The binder covers a face of the bacterial SsrA-binding protein that is rich in lysine and arginine, with a few hydrophobic side chains among them. This surface takes in strands and loops near the start of the target's chain and a helix near its end. The binder is an 82-residue helical minibinder. Every structure and change in binding described here is computed, not measured.

Target sequence: MRIINKKARFDYKLFDRFEAGIVLVGEDVKVLKALRNLSGSHAKILSGEVFLISPMFTKAKKLLLHKSEIVSVATKMKQKGLTLVPLSVYTKGRIFKVGLAFGKAKRKFEKREAIKKRDLEKETRLR

Starting binder: SDEERQRELLREFLEAAAEADDGDALFRVFREYVQRGVRLGLMRDLSDEEIERDYDDAMLEDVDDESAVELLERKFEEYFRQ

Folding the sequences together gives this model.
């Protein structure tokens, strides 16, 4: 099973990917399979722990990370404009994992800038 | 010619993708234009499940130098019949 965040790569510049464990019950898995999309999900640090927060779950889900990993994540997030972006939920053996990345939100023009550059490049070559 | 029709379809996809407000909209645009390409006989046969899987795989690729649209453009071009 693999369910992704279809918004993440378009909305954010992503880097420094990692994974964390997560405990999901049957109700959670049923909702994930039905929606097939993690859009609207967020990850936050609260009281020294990392949580996956999503309207599809009734409760915030604590992510399973070693303390040293949580400290590293917190340190990287101190940079201005960085957030923690959930990319996917998947099975690895008998357990569930969450793929995550650090992200900086793109502005509207930044999302379109790559398209604009490509259109200009094609226009120059074809004209 | 079929090459000209393929280029026109790709251009139309890129124009629609440029107007997408977020990644959910981008997926819908990608799916719509691939489905159109299949219906017109310009692309190989693709199921809705294959389209979504390929989109999802592209969105998860760990490549720093390419935007979501650039990755999808490449996938779009791979679908065209020779």
């Amino acid at each position: 099973m693999r369910i992704i965040n279809k918004k993440a790569r378009f909305d954010y510049k992503l880097f420094d990917r990692f994974e964390a464990g997560i405990v999901l019950v049957g109700e959670d898995v049923k909702v994930l399979k039905a929606l097939r999309n993690l859009s609207g999900s967020h990850a936050k640090i609260l009281s020294g722990e990392v949580f996956l927060i999503s309207p599809m779950f009734t409760k915030a889900k604590k992510l399973l990370l070693h303390k040293s990993e949580i400290v590293s994540v917190a340190t990287k997030m101190k940079q201005k404009g960085l957030t923690l972006v959930p990319l996917s939920v998947y099975t690895k053996g008998r357990i569930f994992k969450v793929g995550l990345a650090f992200g900086k939100a793109k502005r509207k023009f930044e999302k379109r800038e790559a398209i604009k550059k490509r259109d200009l490049e094609k226009e120059t070559r074809l004209r | 010619s079929d090459e000209e029709r393929q280029r026109e379809l790709l251009r139309e996809f890129l124009e629609a993708a440029a107007e997408a407000d977020d990644g959910d909209a981008l997926f819908r645009v990608f799916r719509e234009y691939v489905q159109r390409g299949v219906r017109l006989g310009l692309m190989r046969d693709l199921s809705d499940e294959e389209i979504e899987r390929d989109y999802d795989d592209a969105m998860l690729e760990d490549v720093d130098d390419e935007s979501a649209v650039e990755l999808l453009e490449r996938k779009f071009e791979e679908y065209f019949r020779q």

Each round makes its swaps on the current lead, the best design so far, and is judged against it.

Round 1. Does E52Q make a stronger binder, a weaker binder or no change?

Result: A much weaker binder is predicted. E52, in binder helix 3, lies against target K6 and forms salt bridges with K6 and R36. With glutamine, no reliable complex emerges. Glutamine keeps the length but lacks the charge, suggesting that charge matters here.

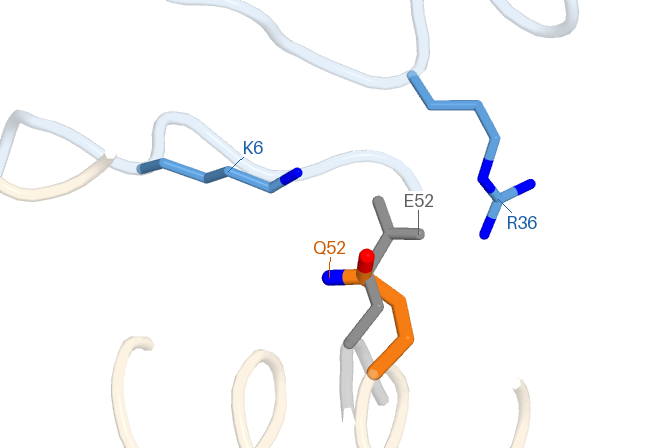
E52Q with target K6 and R36, showing the old side chain in gray, the new one in orange and target residues in blue. Only one of the repeated predictions is pictured each time, with dashes for its possible hydrogen bonds; the text counts only contacts that most of the models share.

Round 2. Is E73F an improvement over the current lead?

Result: No, predicted binding is about on par. In helix 4, E73 forms salt bridges with target R118 and K122. Phenylalanine gives these up and rests against K122, while binder R7 gains contact with target L126. The new packing may offset the lost charge pairing. The swap is not kept.

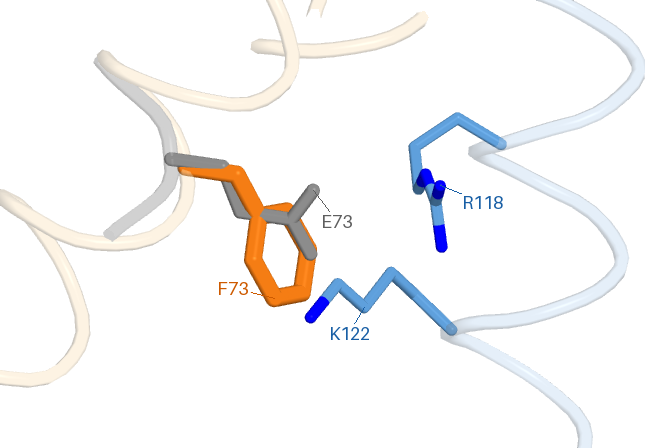
E73F with target R118 and K122.

Round 3. What do D24F and V69F together mean for binding?

Result: Reduced binding is predicted. D24, in helix 2, touches target K7 and hydrogen-bonds to N37 and S39. Phenylalanine contacts N37 and S39 but cannot make those bonds. In helix 4, V69 sits against target I115, which F69 only grazes. Binder D22 also loses its salt bridge to K7, though E73 gains packing with K122. Either swap could be responsible.

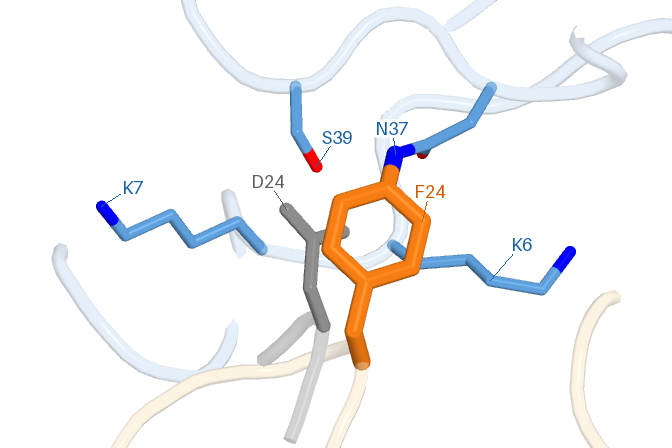
D24F with target K6, K7, N37 and S39.

Round 4. Are L26D and A58K likely to hurt the interaction?

Result: Yes, severely, by prediction. L26 in helix 2 lies against target F10, and A58 in helix 3 just brushes target R9. The variant has no dependable placement. Aspartate is a poor partner for an aromatic ring, and lysine may repel R9, but the effects cannot be separated.

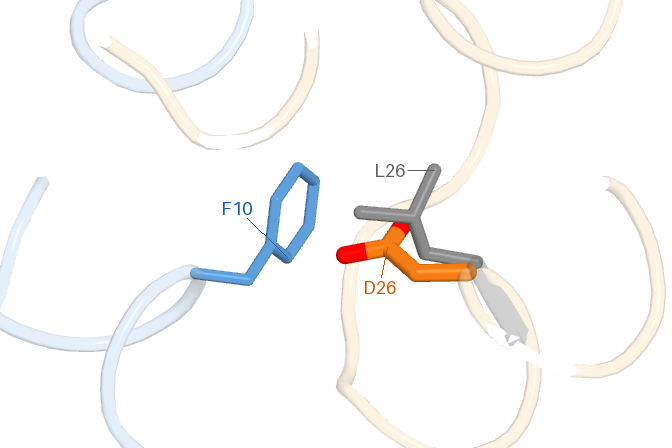
L26D with target F10, the variant overlaid on the earlier design's pose.

Round 5. What's the verdict on Y55D with L60H?

Result: Unfavourable, with far weaker predicted binding. Both sit in helix 3. Y55 leans on target K6, while L60 nestles against R2, I4 and L87 and makes a backbone hydrogen bond to R17. The variant finds no convincing fit, perhaps because both replacements remove nonpolar packing surface.

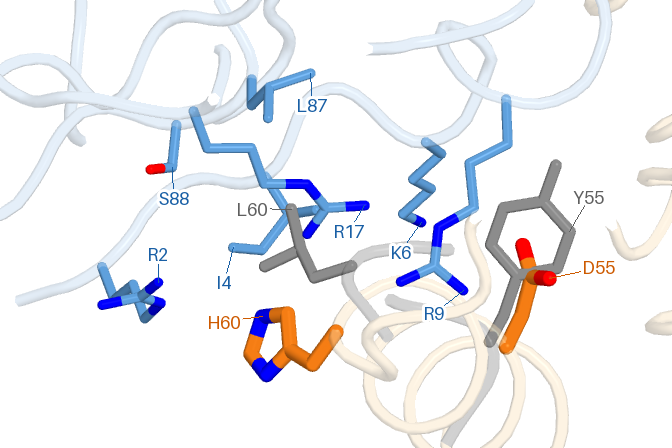
L60H and Y55D with target R2, I4, K6, R9, R17 and L87.

Round 6. Where does M59L belong: stronger, weaker or unchanged?

Result: Much weaker, as modelled. M59 in helix 3 touches target I4, and with leucine the complex becomes uncertain. Both are hydrophobic, so the site may need methionine's longer, unbranched shape.

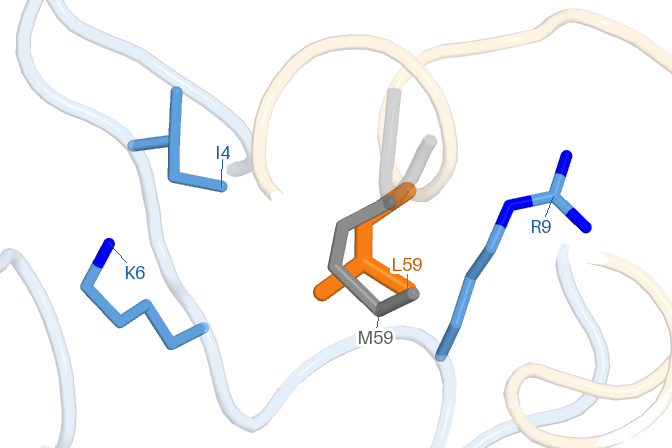
M59L with target I4, K6 and R9.

Round 7. Does L26E improve on the current lead?

Result: No, it is a large predicted step backward. Glutamate keeps leucine's contact with target F10 and adds a salt bridge to R9, but the binder shifts. Binder A18 leaves target I115, and D22 and D24 lose contacts with K7. Together with round 4, this suggests that position 26 needs a nonpolar side chain to seat the binder.

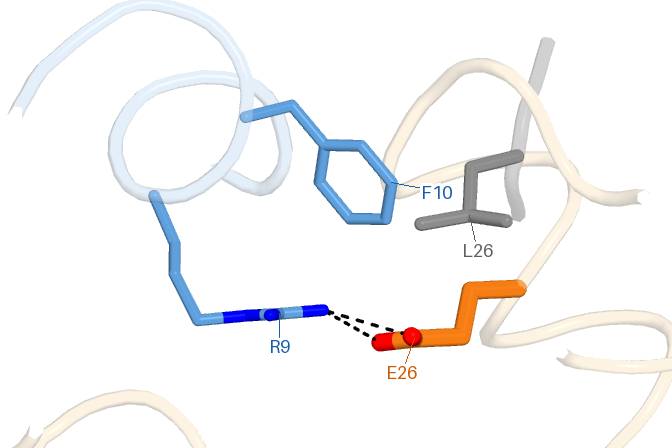
L26E with target R9 and F10.

Round 8. How does G23Q affect binding?

Result: Predicted binding is greatly reduced. G23 in helix 2 only skims target K6, K7 and F10, yet glutamine leaves no trustworthy pose. There may be no room for its side chain, or the backbone may need glycine's flexibility.

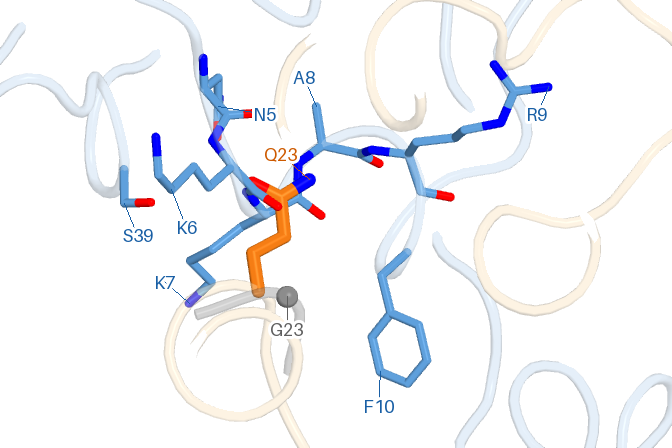
G23Q with target K6, K7, F10 and their neighbours, overlaid on the earlier design's pose.

Round 9. Would D57E harm the interaction?

Result: Yes, it is expected to do great harm. D57 in helix 3 forms a salt bridge with target R2. Glutamate keeps the charge and adds one carbon, yet the variant cannot be placed reliably. Geometry may matter, but the contacts do not explain so large a loss.

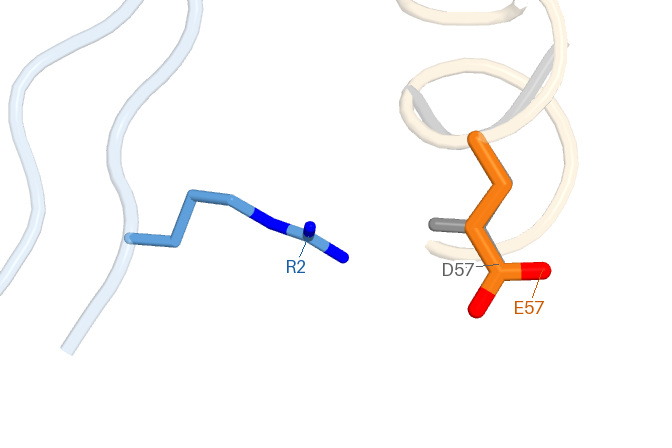
D57E with target R2.

Round 10. What's the verdict on E66Y with V69N?

Result: Strongly unfavourable for predicted binding. In helix 4, E66 makes a backbone hydrogen bond to target R9, and V69 meets I115. No clear binding arrangement remains. Losing an acid near a basic surface could contribute, as could making a hydrophobic contact polar.

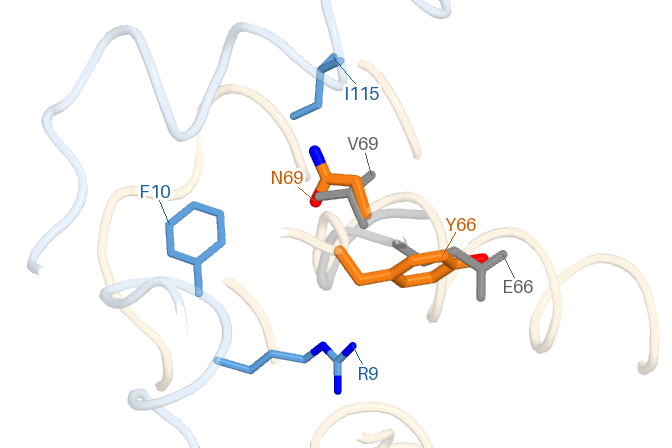
E66Y and V69N with target R9, F10 and I115, overlaid on the earlier design's pose.

Round 11. Do V38I and Y55F give a stronger binder, a weaker one or no change?

Result: A stronger binder is predicted. Position 38, in helix 2, has no lasting target contact before or after. F55 rests on target K6 as tyrosine did, keeping the ring and dropping the hydroxyl. Elsewhere, binder D24 and E77 gain salt bridges to target K7 and K122 respectively, and D64 gains a backbone hydrogen bond to R9, while A18 loses I115. The binder may settle differently, but neither swap can be credited alone. Both carry forward into the new lead.

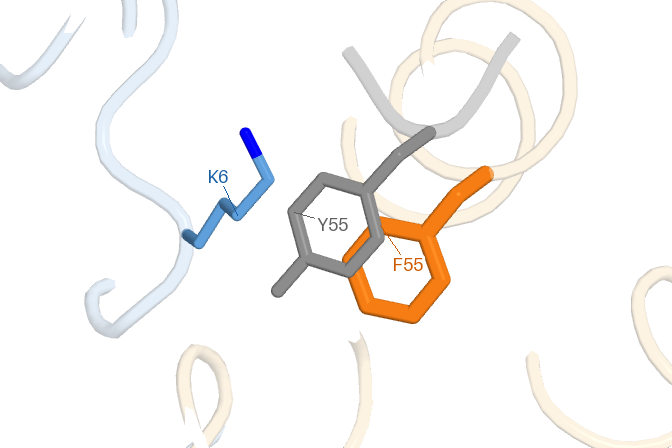
Y55F with target K6.

Round 12. Is F27Y an improvement over the current lead?

Result: No, it is a predicted step backward. Either ring in helix 2 lies against target K6. However, binder D64 loses its bond to target R9, and D65 its salt bridges to R9 and K106. M59 gains contact with I4 and E66 a backbone bond to R9, apparently without compensating. The added hydroxyl may disturb a snug nonpolar site.

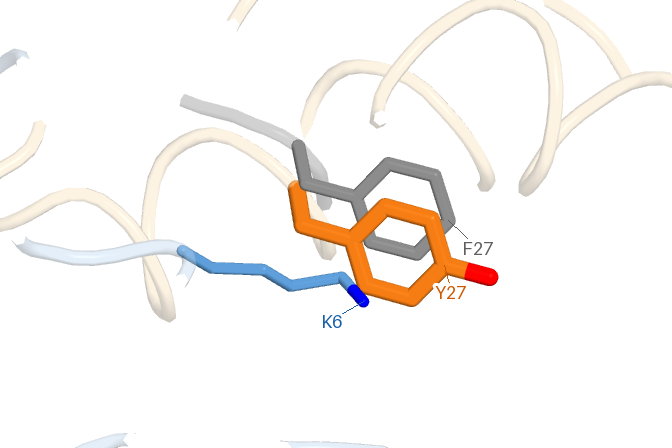
F27Y with target K6.

Round 13. What is the consequence of A18R with V69E?

Result: Reduced binding is expected. A18 in helix 1 scarcely reaches target R112 and I115, whereas arginine forms a salt bridge with D119. V69 contacts target A114, I115 and R118, whereas glutamate keeps only R118, now with a salt bridge. Binder M59 and D64 lose contacts with R9, although M59 gains I4 and E66 bonds to R9. The new charge pairs seem not to repay the losses.

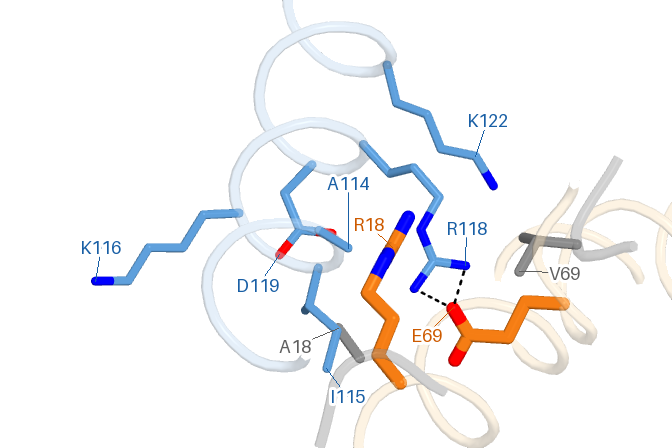
A18R and V69E with target A114, I115, R118 and D119.

Round 14. Are D21L and E52R likely to hurt?

Result: Yes, badly, according to the prediction. In the current lead, loop residue D21 pairs with target R112, and E52 with K6 and R36. The variant has no credible pose. Both acids are gone, and arginine at 52 would face like charges, consistent with round 1.

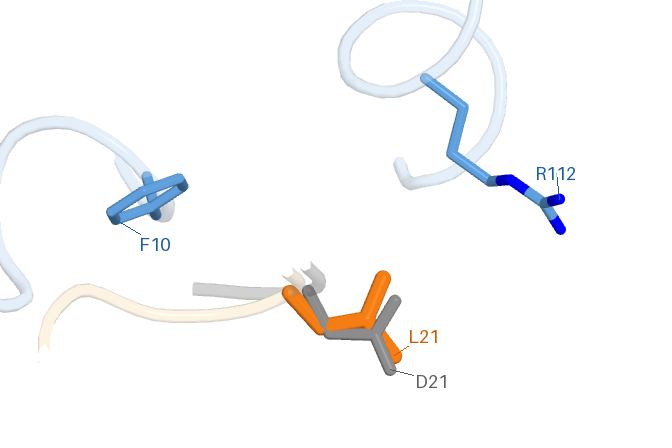
D21L with target F10 and R112.

Round 15. What's the verdict on F13Y?

Result: Favourable, as predicted binding improves. Neither ring at this helix 1 position makes a sustained target contact, though binder A18 now touches target D119. The effect may be indirect, through the helix's position, and the contacts leave it largely unexplained. F13Y joins V38I and Y55F in the current lead.

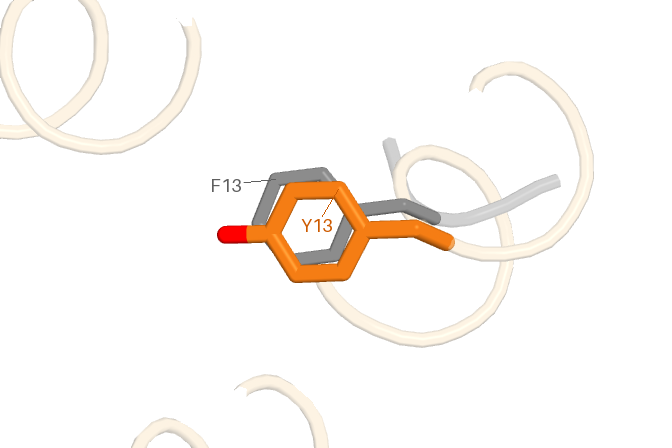
F13Y, with no target residue close enough to be drawn.

Round 16. Is E52D with E73R stronger, weaker or unchanged?

Result: Far weaker, by prediction. E52 pairs with target K6 and R36, and E73 with R118 and K122. The variant lacks a reliable placement. Aspartate may be too short, while arginine would bring positive charge to a positive patch. Either could account for the loss.

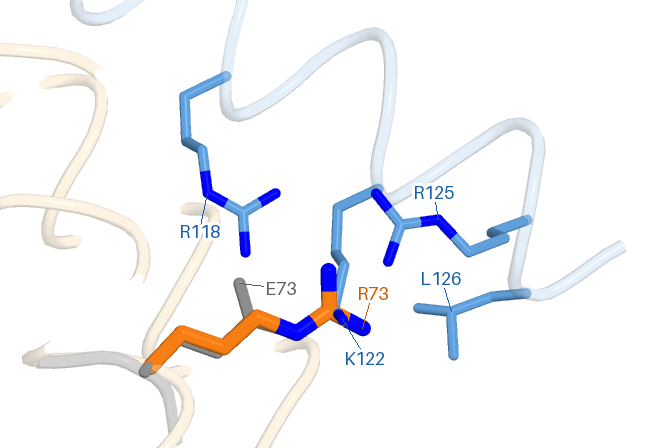
E73R with target R118, K122, R125 and L126, overlaid on the earlier design's pose.

Round 17. Do D65W and E66Y improve on the current lead?

Result: No, they are a major predicted setback. In helix 4, D65 forms salt bridges with target R9 and K106, while E66 sits near the like-charged E121. The modelled complex becomes uncertain. Any relief of that repulsion may be outweighed by the lost salt bridges or the added bulk.

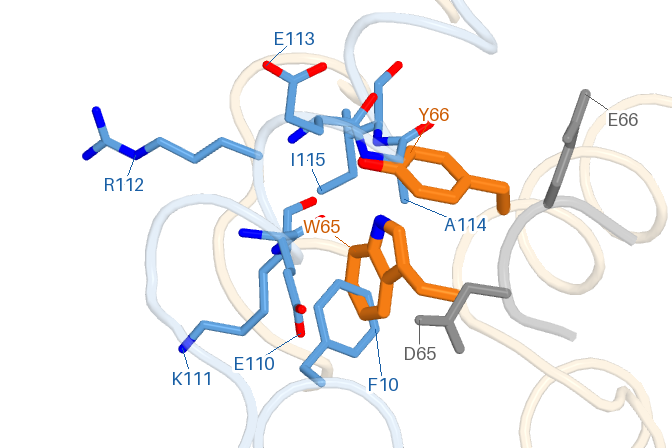
D65W and E66Y with target F10, R112, A114 and I115, overlaid on the earlier design's pose.

Round 18. What does F27H do to binding?

Result: Greatly reduced binding is predicted. F27 lies against target K6, and histidine yields no dependable complex. As with tyrosine, a more polar ring fares worse, suggesting a preference for nonpolar packing here.

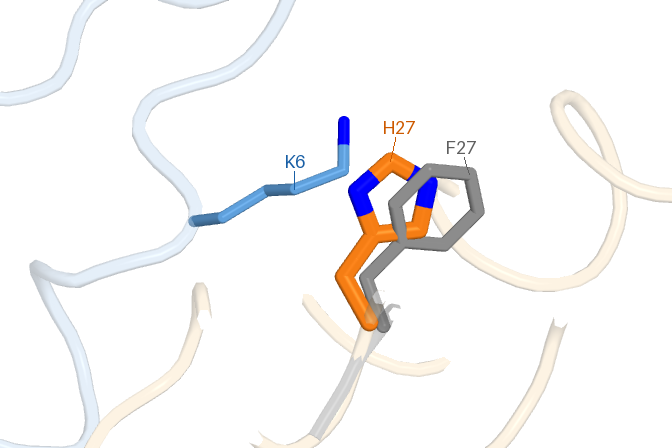
F27H with target K6.

The best design overall carries F13Y, V38I and Y55F. Its interface is modelled with confidence, and its predicted binding is far better than the starting binder's.

Final binder: SDEERQRELLREYLEAAAEADDGDALFRVFREYVQRGIRLGLMRDLSDEEIERDFDDAMLEDVDDESAVELLERKFEEYFRQ

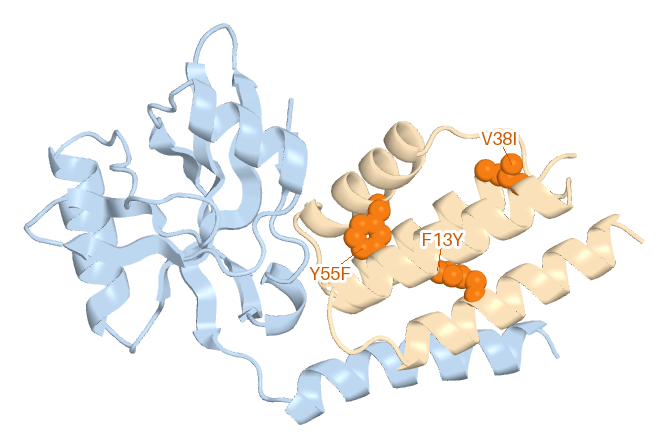
The whole final complex, with the target pale blue, the binder pale orange and side chains that differ from the start as orange spheres.

What does this target want from a binder? The predictions favor acids facing its basic residues: binder E52 at target K6 and R36, and D57 at R2, where even glutamate fares poorly. Binder D22 at K7, D56 at K6, D62 at R17 and D65 at R9 and K106 follow that pattern, though none is tested alone. D24 hydrogen-bonds to target N37 and S39, and binder residues 59, 61, 63 and 64 hold R9 through backbone hydrogen bonds.

Among these charges, the predictions favor closely fitted nonpolar side chains: binder L26 on target F10, F27 and F55 on K6, M59 by R9 and L60 on R2 and I4. Glycine suits position 23, while position 73 tolerates glutamate or phenylalanine. Away from direct contact, the favored design has Y13 and I38, the latter tested only alongside F55.

The predictions argue against removing the charge at 52, putting an acid at 26, making the ring at 27 more polar, or assuming that a similar side chain will fit at 57 or 59. A new salt bridge is no guarantee of better predicted binding when existing contacts are lost along the way.